Designing a minibinder for a serine/threonine-protein phosphatase from Alcanivoracaceae

Target sequence: MSTWRYCALTDTGVRRKHNEDAIMAAPATGLWAVADGMGGHEAGDLASGMIVEALSALPRPDNFSLFVDAVEQALQDVNSRIRAHADQAFEGRMMGSTVVALLLAEGYGACVWAGDSRLYRWRDQQLEQLSRDHSQVQRLLDAGVISEEEADSHPNANVITRAVGGAAHLVVDVAMLDVTPGDRFLLCSDGLYNELDRNALALGLQQPDVETSAQHLLQAALQAGARDNVSVIVVEAADEA

Starting binder, the first reference: MSEGLDPREFEAEFQALIRRFRELAGRDLESLDLADLFPPSRDFVPLELERLSDRSYAVRLRSRSGRRYTAILSAA

In silico complex, binder last:
């Protein structure tokens, strides 16, 4: 059977007192996720933790479509629990988290996400973002109101339009993916990609192995200032041949 | 609620889509369209094909159960 190599790292960064990101890795199940929590009074820490706890507890069904459904259902359940907790503990104050999850099988996979945490793929010396941000700037890009150059520096670049816990009805997006041996996947919170441009991300992803890749990316973000929490998971589809 | 596909039929159909895309991509990506990817198929209804890069496409699909998917398919 395929064995997926990975390295998962998270760091508070140099400016924050608390790490409200959460990460999980379940290689036996074929599931990895990054959750970027938000909300004051440690609400974000709790929200991101609830997501990774729920995902870590999932069994893998025999069928991949049922596995995608299980991840979606777990996130819907967490959405309801976050909202109930916010109403009880914070009088309805914002409590929520992004999520980006990678599900792998032999030869294919899926990405499930809400918010602006990202999945990238490194294949044949090319970096490609596989998720599509749920953000104000992405809405403006899609509507043709701004260019890609304008989006990178837009004043509202940090404004997200979806989060787990953000609305009564959670909408996640799902992309189904082809996977070839040697593919590298990067899951990350915005603390990584706000510090590192695409060339810097590519440099980290071309390192010899997943451990060196993840460590390189994290250290580069810290050296660049790491104004936010930084989370990185690098996952590699093994070469079977 | 719509009934989903038999688990094994869904995986087989998605694997077949991947293989068909790779076969066509080895020939001519610039003229690829939905009809080329989807000879009559029981399990997926193609809705839209969007080119993402020189080597990749987003294919928007509907399964037999009515669930919508995006498949990101890339040439090797």

Every structure and binding change described here is a computational prediction, not an experimental observation.

1. How does R8Q alter the interaction between binder and target? Arg8 lies in the binder's first helix, and its partners are unknown because the starting design has no reliable placement on the target. Prediction: The interaction is essentially unaltered, and the reference stays. Gln8 only grazes the target's Asn63, which seems too little to matter.

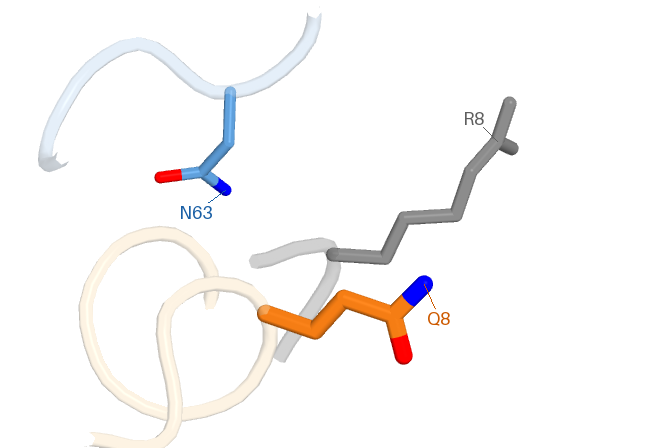
Close-up of R8Q near the target's Asn63, with the old side chain in gray, the new one in orange and target residues in blue. The close-ups each come from a single predicted structure, whose polar contacts are dashed; the description keeps to bonds found in a majority of the models.

2. If only improvements are worth keeping, does R55V + R67A + T70S + I72V qualify? Binder Arg55 is in a loop and the other residues are in the third strand, all without known partners. Prediction: It does not; binding goes down, and the edits are dropped. The variant also lacks a dependable pose, so contacts cannot explain the decline or show whether losing charge or losing bulk matters more.

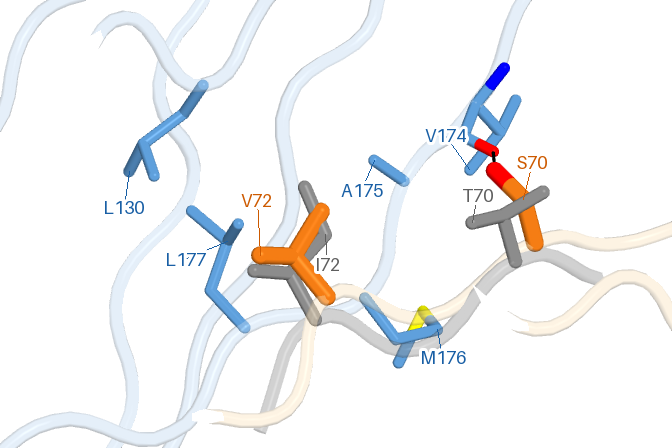
Close-up of I72V and T70S with the target's Leu130, Val174, Ala175, Met176 and Leu177.

3. Is the S74T variant predicted to bind more tightly than the reference? Ser74, in the binder's third strand, has no contacts that can yet be assigned. Prediction: No, binding is essentially unchanged, so serine stays. Threonine keeps the hydroxyl and adds a methyl group, a modest change that leaves the binder's placement unresolved.

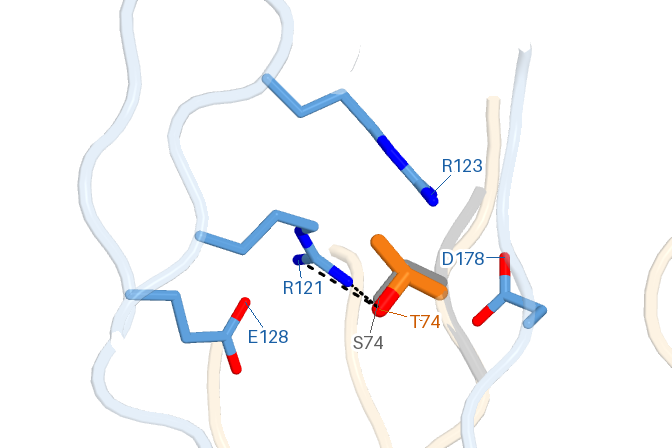
Close-up of S74T with the target's Arg121, Arg123, Glu128 and Asp178.

4. Does S74V + A76V leave predicted binding better or worse? These edits affect the same serine and the binder's last residue, Ala76, whose partners are likewise unknown. Prediction: Worse, and neither is kept. The pose remains uncertain. Valine resembles the tolerated threonine in shape but lacks its hydroxyl, which hints that polarity matters at position 74, although A76V could equally be responsible.

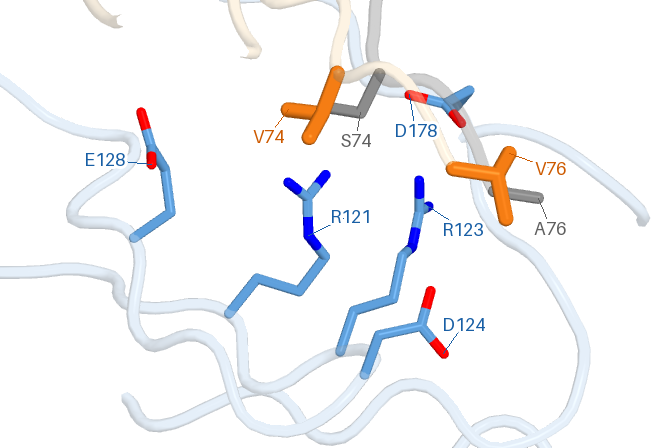
Close-up of S74V and A76V with the target's Arg121, Arg123, Asp124, Glu128 and Asp178.

5. If A71F + A76R were the only difference from the reference, would computed binding remain the same? Binder Ala71, in the third strand, and the terminal Ala76 are both small and have no established contacts. Prediction: No, it would increase, and this variant becomes the reference. The binder now has a defined pose, with Phe71 against the target's Met176 and Arg76 brushing Arg123, Asp124 and Thr180. Added nonpolar contact or a positive charge near Asp124 might help, but the two edits cannot be judged separately.

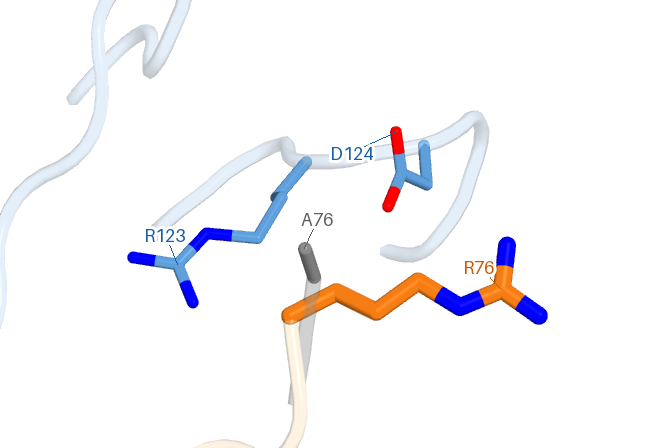
Close-up of A76R with the target's Arg123 and Asp124.

6. Is F14L + L52E + S53N + L73F harmful or helpful? Phe14, in the binder's first helix, rests against the target's Tyr108, Met176 and Leu177. The others make only glancing contacts: Leu52 with the target's Glu128 and Arg132, Ser53 with Glu128, and Leu73 with Asp178. Prediction: Very harmful, apparently, and the reference stands. The binder no longer has a reliable pose. Shrinking Phe14 may leave a nonpolar patch poorly covered, and Glu52 could repel Glu128, but no single cause is isolated.

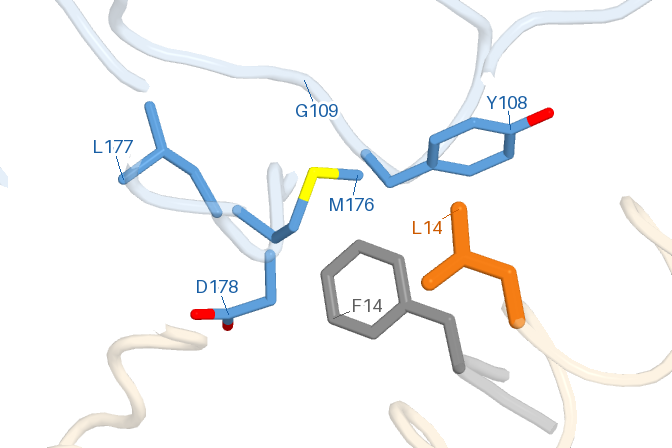
Close-up of F14L with the target's Tyr108, Gly109, Met176, Leu177 and Asp178.

7. How does P7M + F71Y alter the interaction? Pro7, early in the binder's first helix, touches the target's Asn63 and Leu66 and forms a backbone hydrogen bond to Asn63. Binder Phe71 lies against Met176. Prediction: The interaction is diminished, so both edits are discarded. Tyr71 still meets Met176, but Met7 leans on Ser65 and loses the Asn63 bond. Binder Phe10 also parts from Met176, and binder Thr70 from Ala175. The long methionine may shift the helix, though the tyrosine hydroxyl could also contribute.

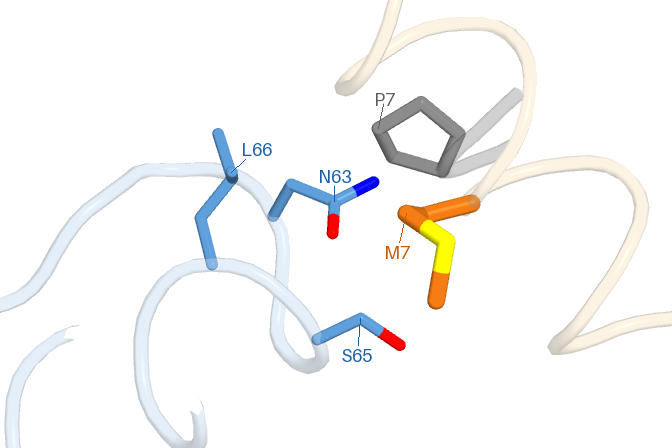
Close-up of P7M with the target's Asn63, Ser65 and Leu66.

8. On a budget that covers only improvements, does E11S qualify? Glu11, in the binder's first helix, hydrogen-bonds to the target's Asn63 and the backbone of Phe64, and lies against Phe64 and Tyr108. Prediction: It does not; binding is flat, and Glu11 stays. Ser11 merely skims Tyr108, and the contact between binder Thr70 and target Ala175 disappears. These losses do not explain the level result; perhaps the glutamate's bonds only repay the cost of taking it out of water.

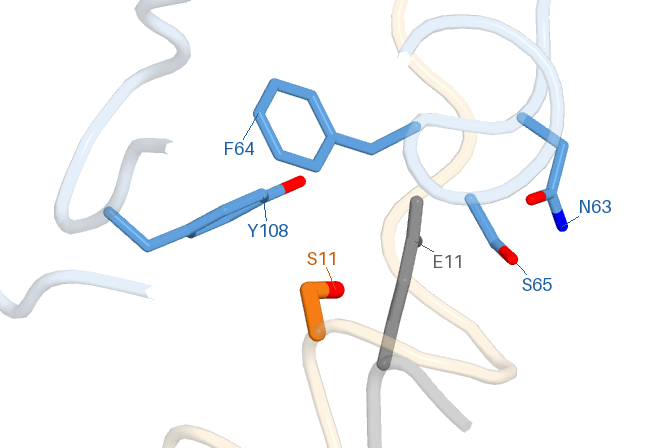
Close-up of E11S with the target's Asn63, Phe64, Ser65 and Tyr108.

9. Is the P40G variant expected to bind more tightly than the reference? Pro40 sits in a binder loop and makes no lasting contact with the target. Prediction: Yes, its modelled binding is tighter, and it becomes the reference. Gly40 does not engage the target either, but binder Arg55 now rests against the target's Gln126. A more flexible loop may let the binder settle differently, so any benefit is probably indirect.

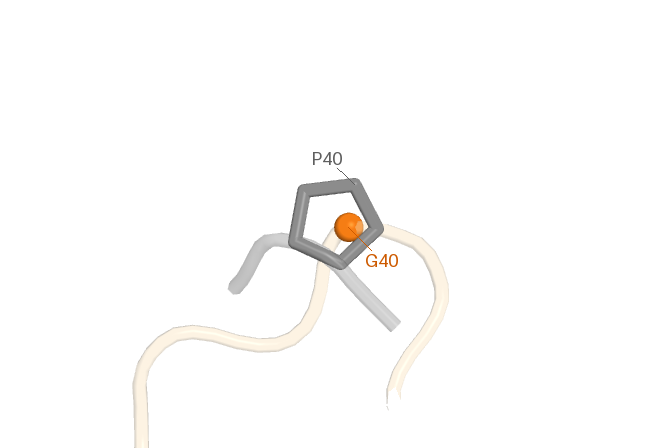
Close-up of P40G, with no target residue near enough to be drawn.

10. Does E50D leave predicted binding better or worse? Glu50, in the binder's first strand, forms a salt bridge with the target's Arg132. Prediction: Worse, so glutamate is retained. Asp50 has no persistent partner on the target. It carries the same charge but is one methylene shorter, which suggests that this salt bridge depends on reach.

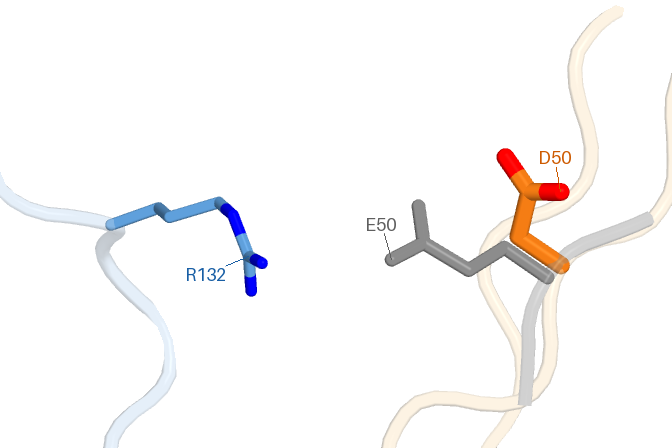
Close-up of E50D with the target's Arg132.

11. If P7A + Q15P + G26A + T70V were the only difference, would computed binding remain the same? In the binder's first helix, Pro7 contacts the target's Asn63 and Leu66, Gln15 lies against Tyr108, and Gly26 has no regular partner. Binder Thr70 makes a backbone-to-backbone hydrogen bond with Met176. Prediction: No, it would increase, and all these edits pass into the reference. Ala7 keeps the backbone bond to Asn63, Val70 keeps the one to Met176, Pro15 only brushes Tyr108, and Ala26 stays clear of the target. Binder Tyr69 gains contact with Met176. Alanine suits helices and valine suits strands, so a steadier fold may contribute, but the credit cannot be divided.

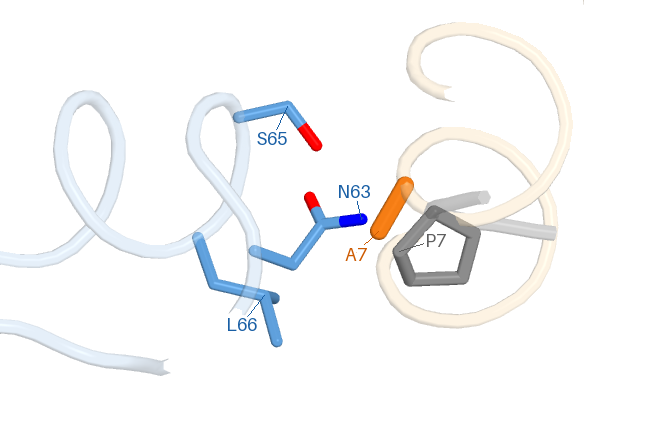
Close-up of P7A with the target's Asn63, Ser65 and Leu66.

12. Is A7P + I18G + V70I + S74E harmful or helpful? Binder Ala7 and Val70 make backbone bonds to the target's Asn63 and Met176, respectively. Ile18, in the first helix, rests on the target's Asp178, while Ser74 hydrogen-bonds to Arg121 and, through its backbone, to Asp178. Prediction: Very harmful, apparently, and nothing is carried forward. The model can no longer place the binder reliably. Gly18 removes a contacting side chain and may loosen the helix, while Glu74 could bring negative charge too near Glu128 and Asp178. Proline at position 7 was compatible with earlier poses, making it a less likely cause.

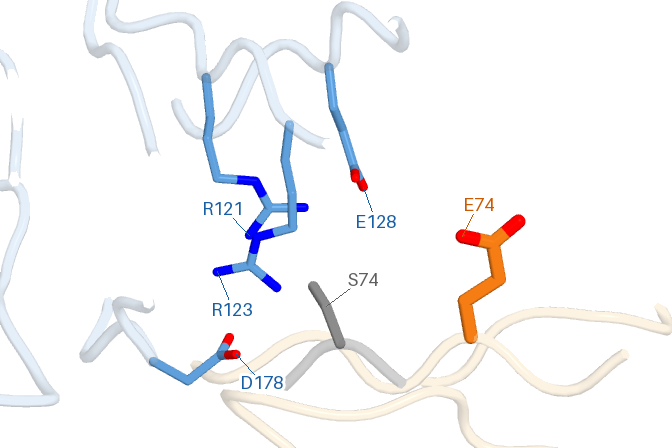
Close-up of S74E, with the variant laid onto the earlier design's pose, showing the target's Arg121, Arg123, Glu128 and Asp178.

13. How does L61F + F71A alter the interaction? Leu61, in the binder's second strand, has no consistent target contact, and Phe71 lies against the target's Met176. Prediction: The interaction is enhanced, and this variant is the new reference. Ala71 still touches Met176, so the aromatic ring introduced in variant 5 is dispensable in this setting. Phe61 stays off the target. Binder Pro15 settles against Tyr108, and binder Arg60 moves away from the similarly charged Arg132. The paired edits may redistribute bulk within the binder and improve its fit.

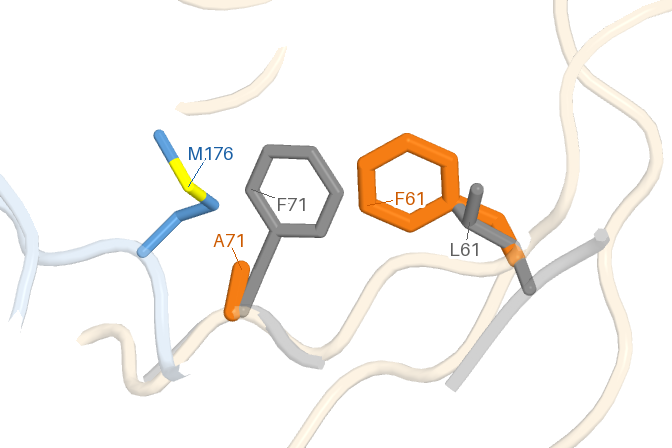
Close-up of F71A and L61F with the target's Met176.

14. If only gains justify the expense, does E9M qualify? Glu9, in the binder's first helix, has no stable partner on the target. Prediction: It qualifies; binding goes up, and Met9 joins the reference. Met9 lies against the target's Met176 and forms a backbone hydrogen bond to Ser65. Its neighbor Phe10 gains contacts with the target's Phe64 and Val68 and its own backbone bond to Ser65, although binder Ser74 loses its backbone bond to Asp178. Replacing a charge with a flexible nonpolar side chain probably seats the helix better on this hydrophobic surface.

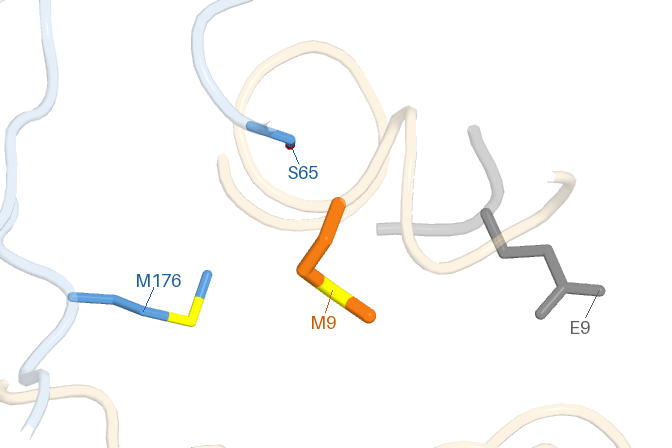
Close-up of E9M, with the old binder laid onto the new pose, showing the target's Ser65 and Met176.

15. Is the M1A + A7V + L52N + R76P variant predicted to bind more tightly than the reference? Binder Met1 makes no lasting target contact, and Leu52 grazes the target's Glu128 and Arg132. Through their backbones, binder Ala7 bonds to Asn63 and Ser65, and Arg76 to Arg123. Prediction: No, binding is essentially unchanged, and the reference stays. Ala1 remains uninvolved, and Asn52 gains a hydrogen bond to Glu128. However, Val7 keeps only the Asn63 bond and Pro76 just brushes Asp124. Binder Phe10 loses its backbone bond to Ser65 and its contact with Ala110, and binder Glu11 no longer rests on Asn63. Gains and losses may cancel.

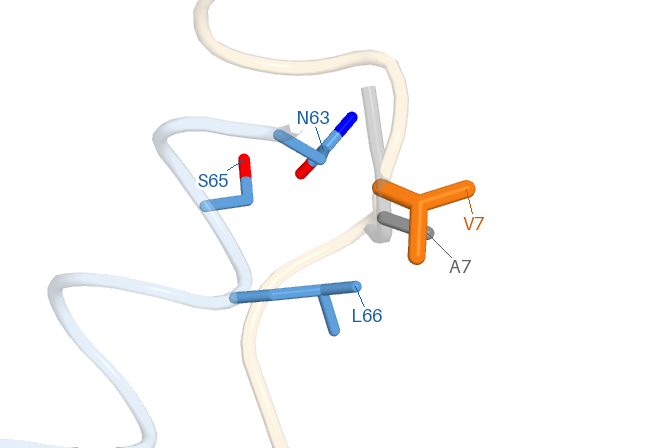
Close-up of A7V with the target's Asn63, Ser65 and Leu66.

The best design overall is variant 14, which has a confidently modelled interface and is predicted to bind far better than the start. It carries P7A + E9M + Q15P + G26A + P40G + L61F + T70V + A76R, with position 71 back at alanine.

Final binder: MSEGLDARMFEAEFPALIRRFRELAARDLESLDLADLFPGSRDFVPLELERLSDRSYAVRFRSRSGRRYVAILSAR

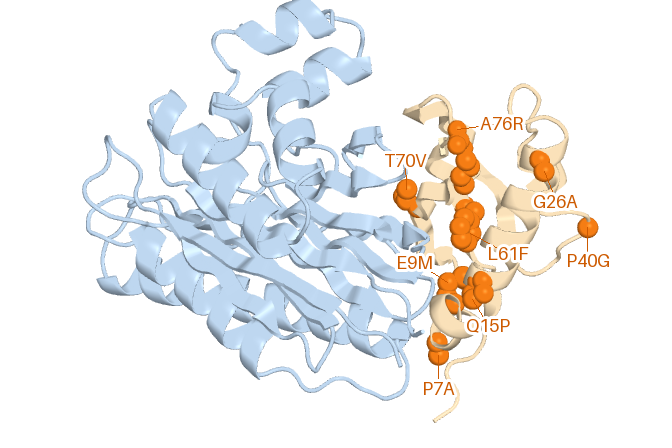
The whole final complex, with the target in pale blue, the binder in pale orange and side chains that differ from the start as orange spheres.

The predictions favor a binder that covers the target's nonpolar surface around Met176, Leu177, Tyr108, Phe64 and Val68. The first helix does this with Met9 and the aromatic Phe10 and Phe14, while Ile18 rests on the target's Asp178 and a small Ala7 bonds through its backbone to Asn63 and Ser65. In the binder's third strand, Val70 and Ile72 pair with the backbone of Met176, and Tyr69 and Ala71 add contact with that residue; position 71 need not be large.

Around this core, the predictions favor polar side chains with enough reach. The clearest case is binder Glu50, which bridges to the target's Arg132. Binder Arg22 pairs with Asp178, Arg55 with Asp124, Arg67 with Asp69 and Glu72, and Ser74 with Arg121, although their individual value is not established. Binder Glu11 appears replaceable, while glycine at loop position 40 is favored without touching the target. In the final model, binder Arg22 and Arg60 sit near the target's Arg123 and Arg132, respectively, leaving possible repulsions untested.

The predictions argue directly against shortening Glu50. More tentatively, because these edits came in groups, they argue against shrinking Phe14 or Ile18, placing a long side chain at position 7, or replacing the small hydroxyl side chain at position 74 with a nonpolar or acidic one.